# Reading the interface of a minibinder against Cas2

The target is Cas2 from Negativicutes, a CRISPR-associated endoribonuclease. The binding site spans several strands, the helices beside them and the C-terminal tail, and it mixes hydrophobic side chains with polar groups and exposed backbone.

Target sequence: MRLILMFDLPTNTSTDKKNYNTFKKHIVNLGFCMLQYSIYTRIVKNNDDADKYIHRLKYNIPPKGSIRLLKITEKQYSNMLILQGNITYSEQLLENINQIIDL

The binder is a three-helix protein of 78 residues.

Starting binder sequence: SDEKIKQLTKIGEEGLEIAKKLKNSDGENRNEFFTAMQVVQTYNYKIEVLEEKGLKDPDVLKESRKIYKEYQKIALEQ

Predicted complex (target, then binder):
Amino acid sequence: MRLILMFDLPTNTSTDKKNYNTFKKHIVNLGFCMLQYSIYTRIVKNNDDADKYIHRLKYNIPPKGSIRLLKITEKQYSNMLILQGNITYSEQLLENINQIIDL
Amino acid sequence: SDEKIKQLTKIGEEGLEIAKKLKNSDGENRNEFFTAMQVVQTYNYKIEVLEEKGLKDPDVLKESRKIYKEYQKIALEQ
Repeated sequence: MRLILMFDLPTNTSTDKKNYNTFKKHIVNLGFCMLQYSIYTRIVKNNDDADKYIHRLKYNIPPKGSIRLLKITEKQYSNMLILQGNITYSEQLLENINQIIDL
Repeated sequence: SDEKIKQLTKIGEEGLEIAKKLKNSDGENRNEFFTAMQVVQTYNYKIEVLEEKGLKDPDVLKESRKIYKEYQKIALEQ
């Protein structure tokens, strides 16, 4: 199971920038990994595990902007299409590591 | 199996080395940096699942924690 976290947060004022940076540090400390600008993912074991991270995310919600979370299967995530960009060595590594252990 | 764990560790190490090299990049190299970070995240998750299933090898676990510590430092710097 994969959590997809998507946000659009203001950075116009010094308070906005502080809230933005605090939120980013919080989600990184929770084990979210940047996929693209303002899109982060976390691997979770099951729905109970997902609920723990959802509760923890609520601790540092900034007061402005948009924050959305989507739960998808690992199969759905692995079928993500790369419509623009070259398949790099790191994409090959990611494919290889996903095949090594059927846990 | 020990072979699969060695393969995981090698890929985790390669992902971290690419991430370290590209952490200040832009353009297409920036996309490769993000993917390399996902390689390390996936490696760490798989080692954690194996640990829950009885993996006790102290050298494997120590290496994964070292790799994750460096990964986390890079992630917090972004």

All structures and effects on binding come from prediction, so they are informed guesses and not measurements. Each variant is compared with the parent, meaning the best design so far. Edits always refer to the binder.

## 1. Q41A and A75L

What do Q41A in helix 2 and A75L in helix 3 do together? They are predicted to weaken binding greatly. The binder's Q41 hydrogen-bonds to the backbone of target G31 and T41 and rests against target C33. Alanine cannot make those side-chain bonds, and the new leucine finds no lasting contact. The binder shifts, and its I11 loses target L93 and I97. Either edit could be responsible.

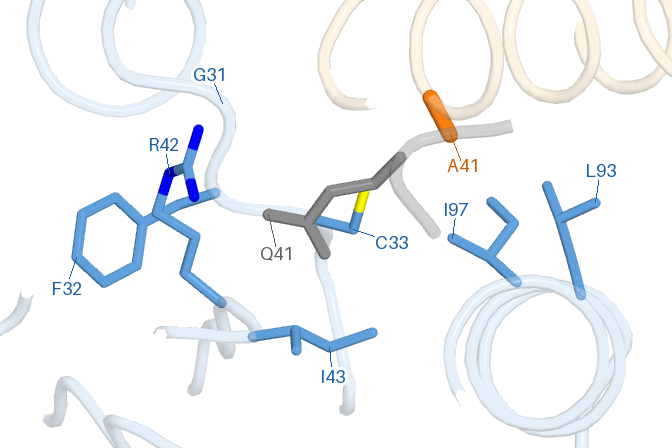
Q41A near target G31, C33 and I43, with the old side chain gray, the new one orange and target residues blue. These views use one predicted model apiece and draw its polar contacts as dashes; the text goes by what most predictions agree on, which may be fewer bonds.

## 2. E32I and A75K

How does E32I in helix 2 fare alongside A75K? Computed binding goes down. The binder's E32 lies against target T88 and S90 and hydrogen-bonds to the serine's side chain and backbone. Isoleucine keeps only a bond through its own backbone, while the lysine just grazes target N29. Losing a carboxylate suited to this polar patch is a plausible cause, though it is not isolated.

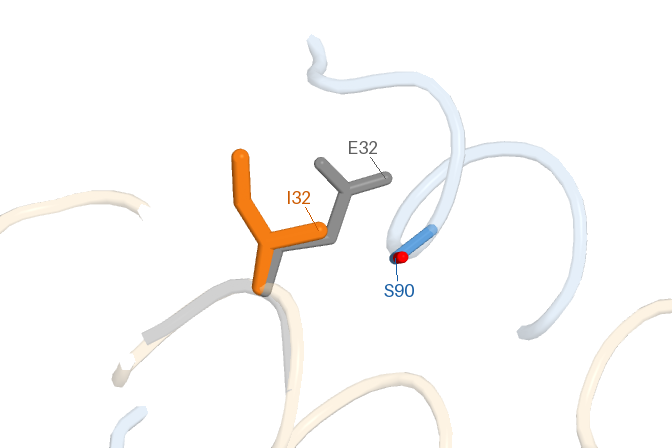
E32I beside target S90, with the old binder laid onto the new pose.

## 3. Q7F, L76F and Q78F

What follows from the phenylalanine edits Q7F, L76F and Q78F? The variant scores below the parent. The binder's F7 meets target N96 and I100, and its F76 covers target V28 and N29. However, the backbone hydrogen bond from binder position 78 to target K24 disappears, and contacts along the target's tail rearrange. The added packing may not repay these disturbances.

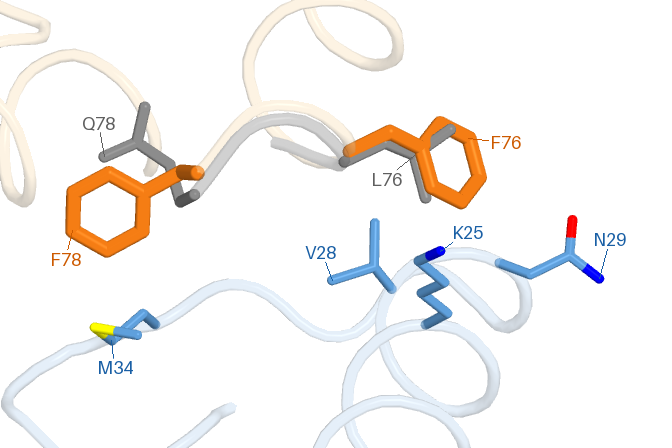
L76F and Q78F with target K25, V28, N29 and M34.

## 4. T35V

Does T35V in helix 2 change the prediction? Computed binding stays about level, and the parent is kept. Valine has nearly the shape of threonine and still fits against target S90, E91 and L94. It lacks the hydroxyl that bonded to target E91, which suggests that this bond contributes little overall.

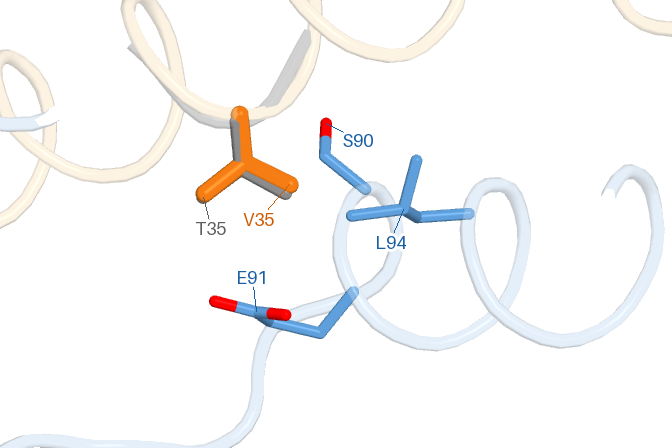
T35V with target S90, E91 and L94.

## 5. K4E, M37I and Q41L

What happens with K4E in helix 1 plus M37I and Q41L in helix 2? The calculation strongly disfavors them and cannot place the binder reliably. In the parent, K4 lies along target I100 and I101, and M37 brushes target C33. The variant reverses a charge, adds a β-branched residue to a helix and removes the amide at binder position 41. With no trustworthy structure, these effects cannot be separated.

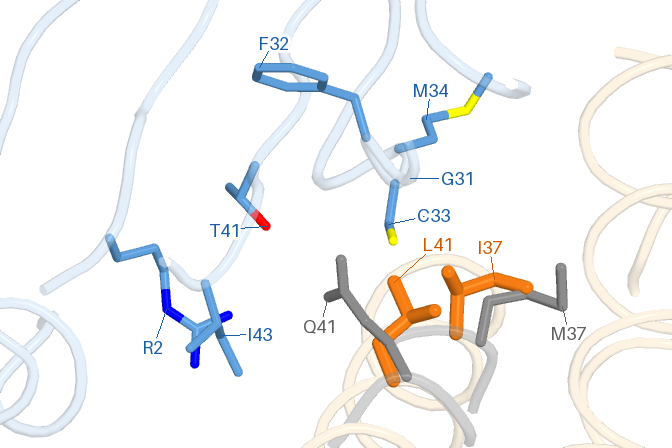
Q41L and M37I near target G31, C33, M34 and T41.

## 6. Q38L

What is the effect of Q38L alone, in the middle of helix 2? Computed binding falls sharply, and no dependable binding arrangement emerges. The parent's Q38 hydrogen-bonds to target Y77. Leucine is similar in size but has no polar tip, so this part of the interface appears to prefer a side chain capable of hydrogen bonding.

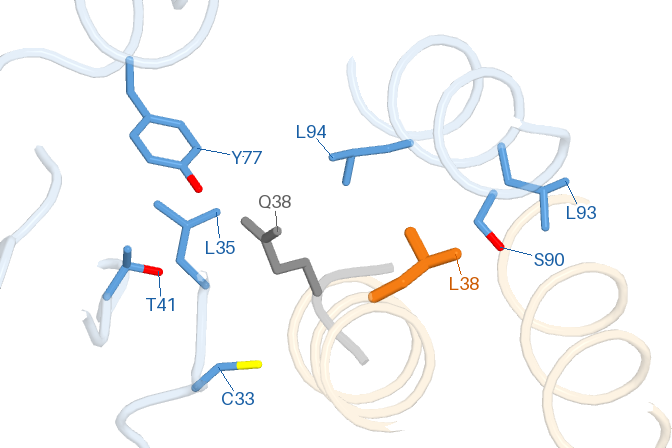
Q38L near target C33, T41, Y77 and L94, with the variant laid onto the parent's pose.

## 7. V49A

How does the calculation treat V49A, late in helix 2? It scores about even with the parent, which stays. Alanine still reaches target L103 as valine did, so the extra methyl groups seem to offer little here.

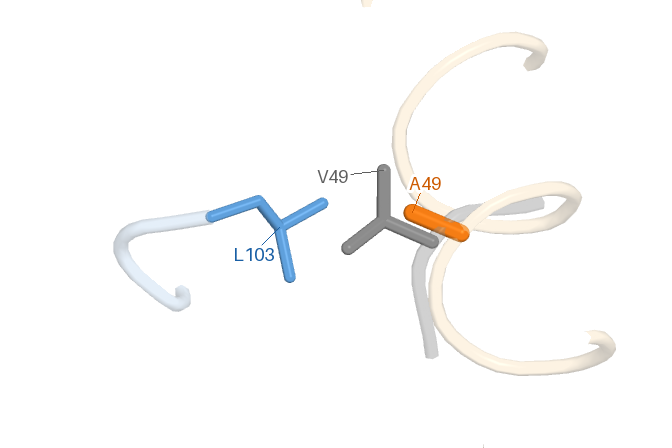
V49A beside target L103.

## 8. E14F, V39H and L76I

What comes of E14F, V39H and L76I, one edit in each helix? They are predicted to weaken binding. The binder's F14 touches target Y89 and L93 but cannot keep the glutamate's hydrogen bond to the tyrosine. Its H39 adds contacts with target S90 and I97, yet puts a polar ring against hydrophobic L93 and L94. Its I76 has only a light hold on target V28. Any of these could contribute.

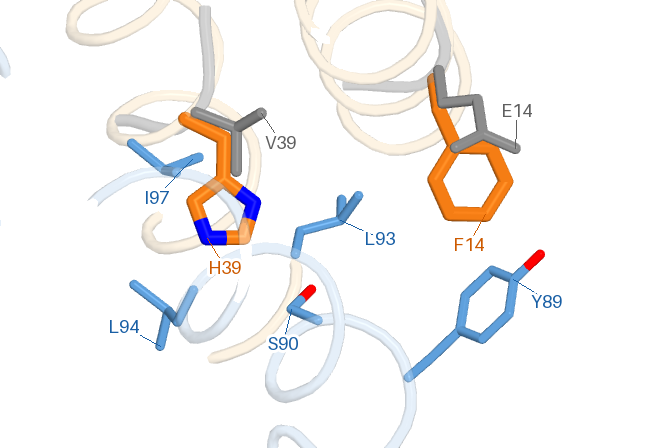
V39H and E14F with target Y89, S90, L93, L94 and I97.

## 9. M37T, V39F and A75L

Where do M37T, V39F and A75L leave the design? It scores far below the parent, with no reliable placement on the target. The binder's V39 already sits against target L93 and L94, so phenylalanine may crowd that spot. However, A75L also appeared in the strongly disfavored first variant, and threonine is a poorer helix former than methionine, so the cause remains open.

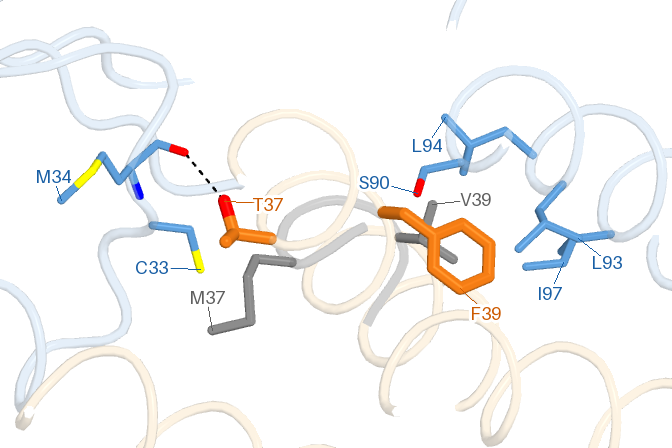
V39F and M37T near target C33, M34, L93 and L94.

## 10. T35A and V49K

What do T35A and V49K do to helix 2's fit? The calculation is largely indifferent, and the parent is retained. The binder's A35 still touches target S90 and E91 but loses L94 and the hydrogen bond to E91. Its K49 leaves target L103 and merely skims target K45. Together with T35V and V49A, this suggests that both positions are forgiving.

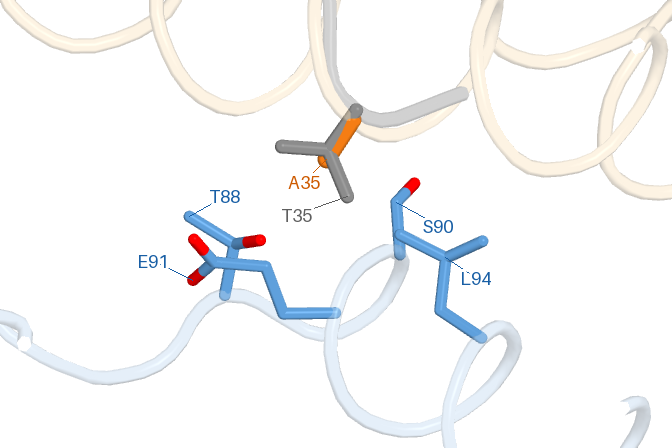
T35A with target T88, S90, E91 and L94.

## 11. Q41N

What does Q41N, which shortens the side chain by one methylene, do? It is predicted to strengthen binding, and the variant becomes the parent. Asparagine stays against target C33, although the glutamine's bonds to the target backbone drop out in this structure. The binder's Q38 leaves target Y77 and now bonds to target T41 and the backbone of C33 and M34, while its Q72 bonds to target N29. The shorter amide may let the neighboring Q38 settle against the strands. Smallness alone seems insufficient, since the alanine variant fared poorly, albeit with a second edit.

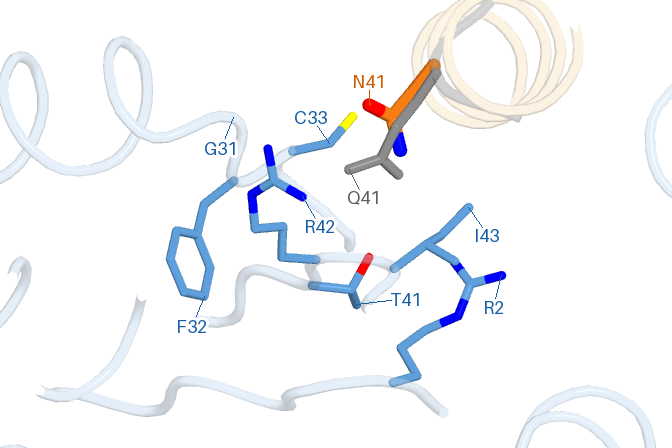
Q41N with target G31, F32, C33, T41 and I43.

## 12. M37F, Y45M and K46H

How do M37F, Y45M and K46H compare with the new parent? Computed binding drops steeply. The binder's F37 gains firmer contact with target C33, and its M45 keeps the contact with target I43. Its H46 touches target I101 but loses the lysine's hydrogen bonds to the backbone of target I97 and I101. A long, flexible amine probably suits the tail's carbonyls better, though the other edits may share the cost.

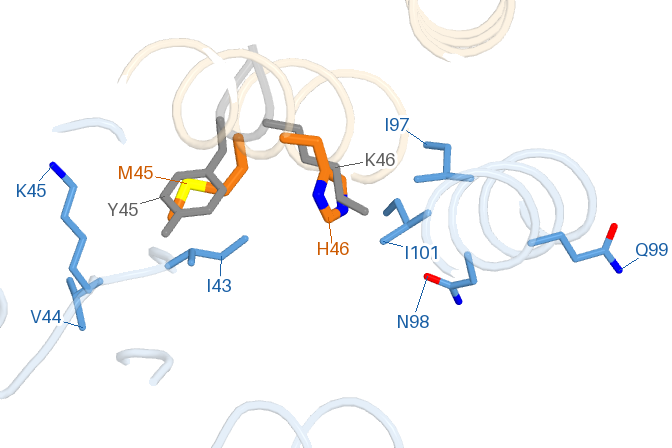
K46H and Y45M near target I43, K45, I97 and I101.

## 13. E14D, Q38L and V39T

What is the outcome of E14D, Q38L and V39T? The calculation disfavors the combination. The binder's D14 preserves the bond to target Y89, but its T39 loses target L94. Its L38 sits against target C33 and L94 without the glutamine's hydrogen bonds to the strands. This agrees with the polar preference inferred from Q38L alone, although here the binder still docks.

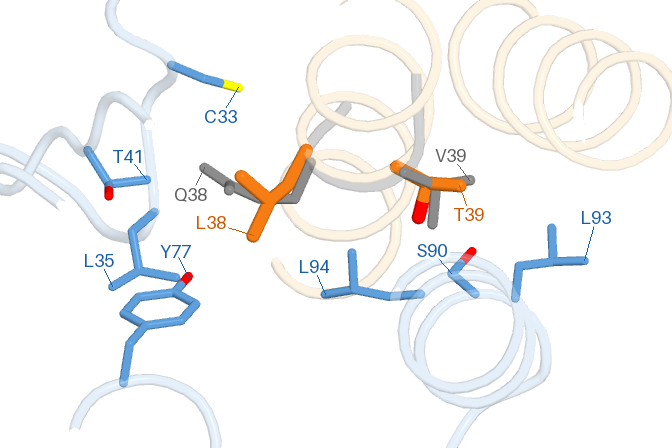
Q38L and V39T with target C33, T41, L93 and L94.

## 14. Y71I

What does Y71I in helix 3 do by itself? The variant scores far below the parent. The binder's tyrosine reaches target C33, whereas the shorter, branched isoleucine makes no persistent contact with the target. The ring's reach and flat surface probably matter, and it may also support the binder's own fold.

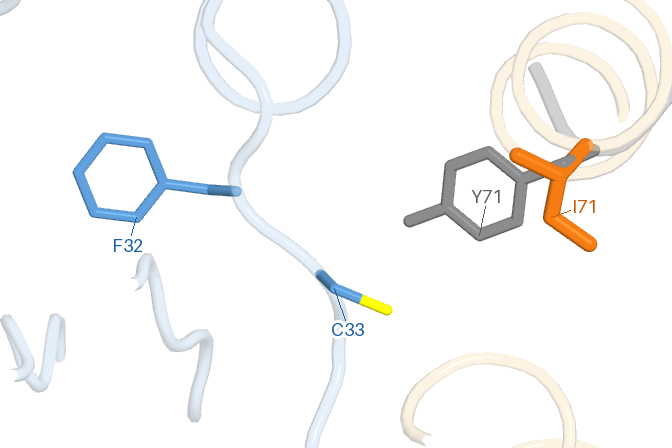
Y71I near target F32 and C33.

## 15. I18T and E28L

How does the pair I18T in helix 1 and E28L in helix 2 fare? Predicted binding goes down. The binder's I18 lies against the ring of target Y89, a contact that the smaller, more polar threonine gives up. Binder position 28 is only marginally in touch with target N86 before and after. Lost hydrophobic packing is the more visible explanation, but neither edit is tested alone.

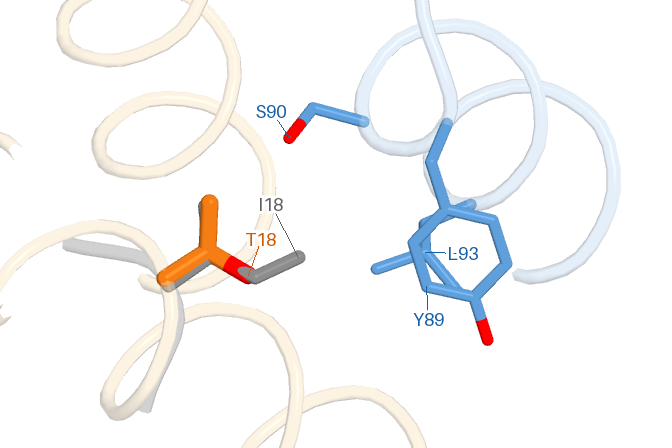
I18T near target Y89, S90 and L93.

## 16. L50A and Q72L

What results from L50A in helix 2 with Q72L in helix 3? The calculation favors the variant, and both edits pass into the parent. Binder position 50 trades target I101 for L103, which the binder's L8 now also reaches, and its K4 bonds to the backbone of target I101. The binder's L72 gives up the hydrogen bond to target N29 and makes only faint contact. Alanine may make room for the tail to repack, but the credit cannot be divided.

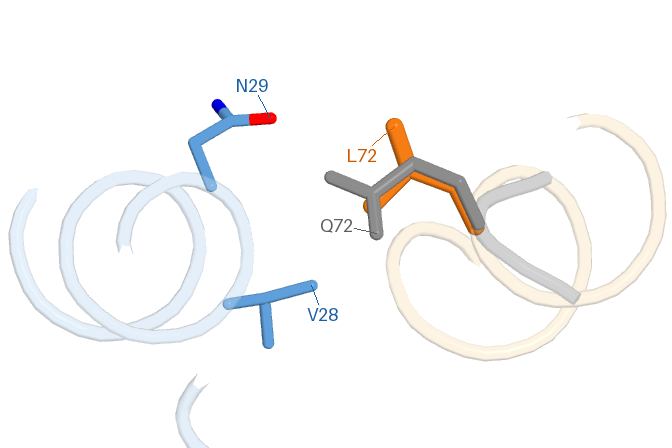
Q72L beside target V28 and N29.

## 17. N31R, F34L and Y68N

What about N31R and F34L in helix 2, with Y68N in helix 3? Computed binding goes up, and all three edits are carried forward. The binder's N31 had no lasting target contact. Arginine extends to target G85, hydrogen-bonds to the backbone of N86 and forms a salt bridge with E91. The binder's L34 keeps target M34 but loses L35, Q36 and Y37, and binder position 68 stays off the interface. The arginine's reach and charge are the likeliest source of the gain, though no variant isolates them.

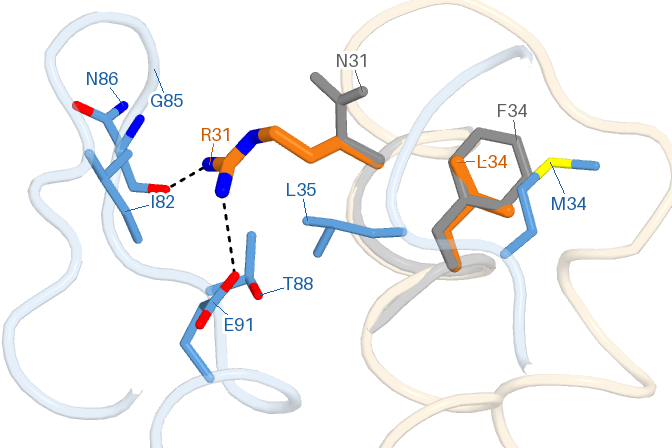
F34L and N31R with target M34, L35, G85, N86 and E91.

## 18. K4A, E14D and L72Q

How do K4A and E14D fare with the reversion L72Q? Together they are predicted to weaken binding. The binder's A4 loses the lysine's close packing with target I100 and L103. Its D14 only skims target Y89 and L93, and this time makes no hydrogen bond. Its Q72 regains the bond to target N29, but that evidently does not rescue a variant with shortened side chains in helix 1.

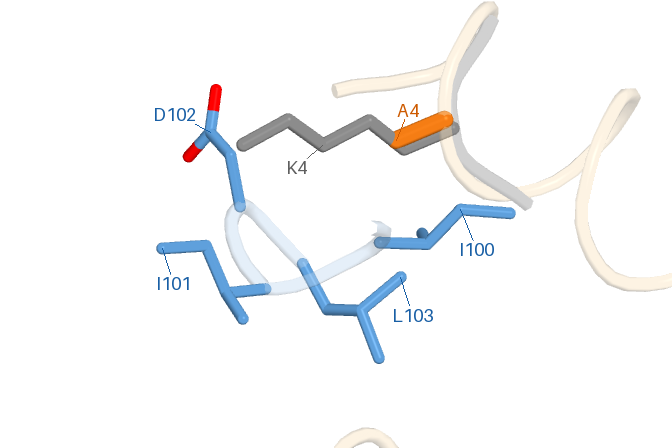
K4A near target I100, I101, D102 and L103.

## 19. S1M, R30F and Y43F

What do S1M at the N-terminus and R30F and Y43F in helix 2 produce? The variant scores below the parent. The binder's F30 gains contact with target Y37, while its M1 and F43 add nothing new. Its neighboring R31 loses its hold on target G85, N86 and E91. That indirect loss could explain the result, although which edit causes it is unclear.

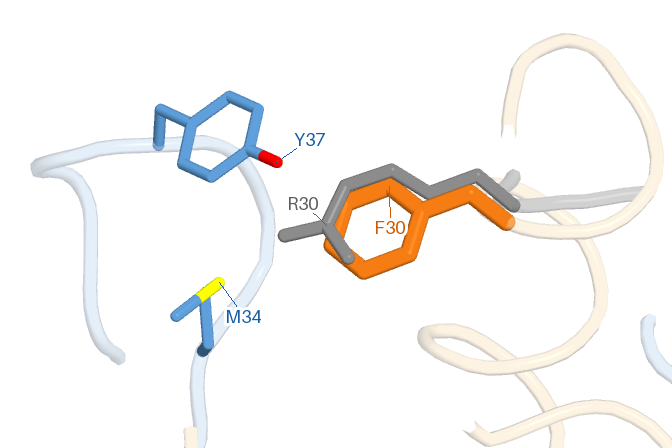
R30F with target M34 and Y37.

## The design and what the target favors

The best design is variant 17, which carries N31R, F34L, Q41N, L50A, Y68N and Q72L. It scores far above the starting binder, and its interface is predicted with confidence.

Final binder sequence: SDEKIKQLTKIGEEGLEIAKKLKNSDGENRREFLTAMQVVNTYNYKIEVAEEKGLKDPDVLKESRKINKEYLKIALEQ

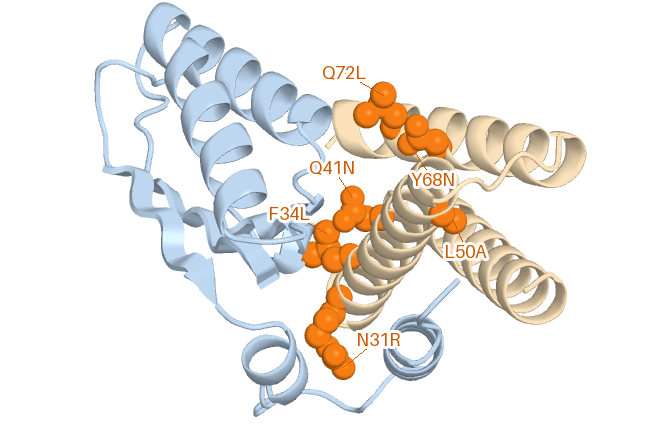
The final complex, with the target pale blue, the binder pale orange and side chains that differ from the start as orange spheres.

The predictions favor a binder that meets the target's strands with amides and an aromatic ring. Binder Q38 bonds to target C33, M34 and T41, while the shorter N41 rests against target C33 and, in the final design, bonds to the G31 backbone. Binder Y71 also meets C33. These three positions have the clearest support, because each is tested by a single edit.

Evidence elsewhere comes mostly from combined edits. Around target N86 to E91, the predictions favor long polar side chains at binder R31, E32 and E14. The hydrophobic stretch from target Y89 to L103 is met by binder I18, V39 and A50, along with L8 and I11, which are never edited. Lysines at binder positions 4 and 46 lie along the target's tail, with K46 bonding to its backbone. Binder positions 35 and 49 tolerate the substitutions tried.

The predictions argue most directly against leucine at binder position 38 and isoleucine at 71. They also advise caution about removing the amide at 41, replacing V39 or A75, and swapping hydrogen-bonding side chains for hydrophobic bulk. Every variant that adds a phenylalanine scores below its parent, even where the ring makes new contacts.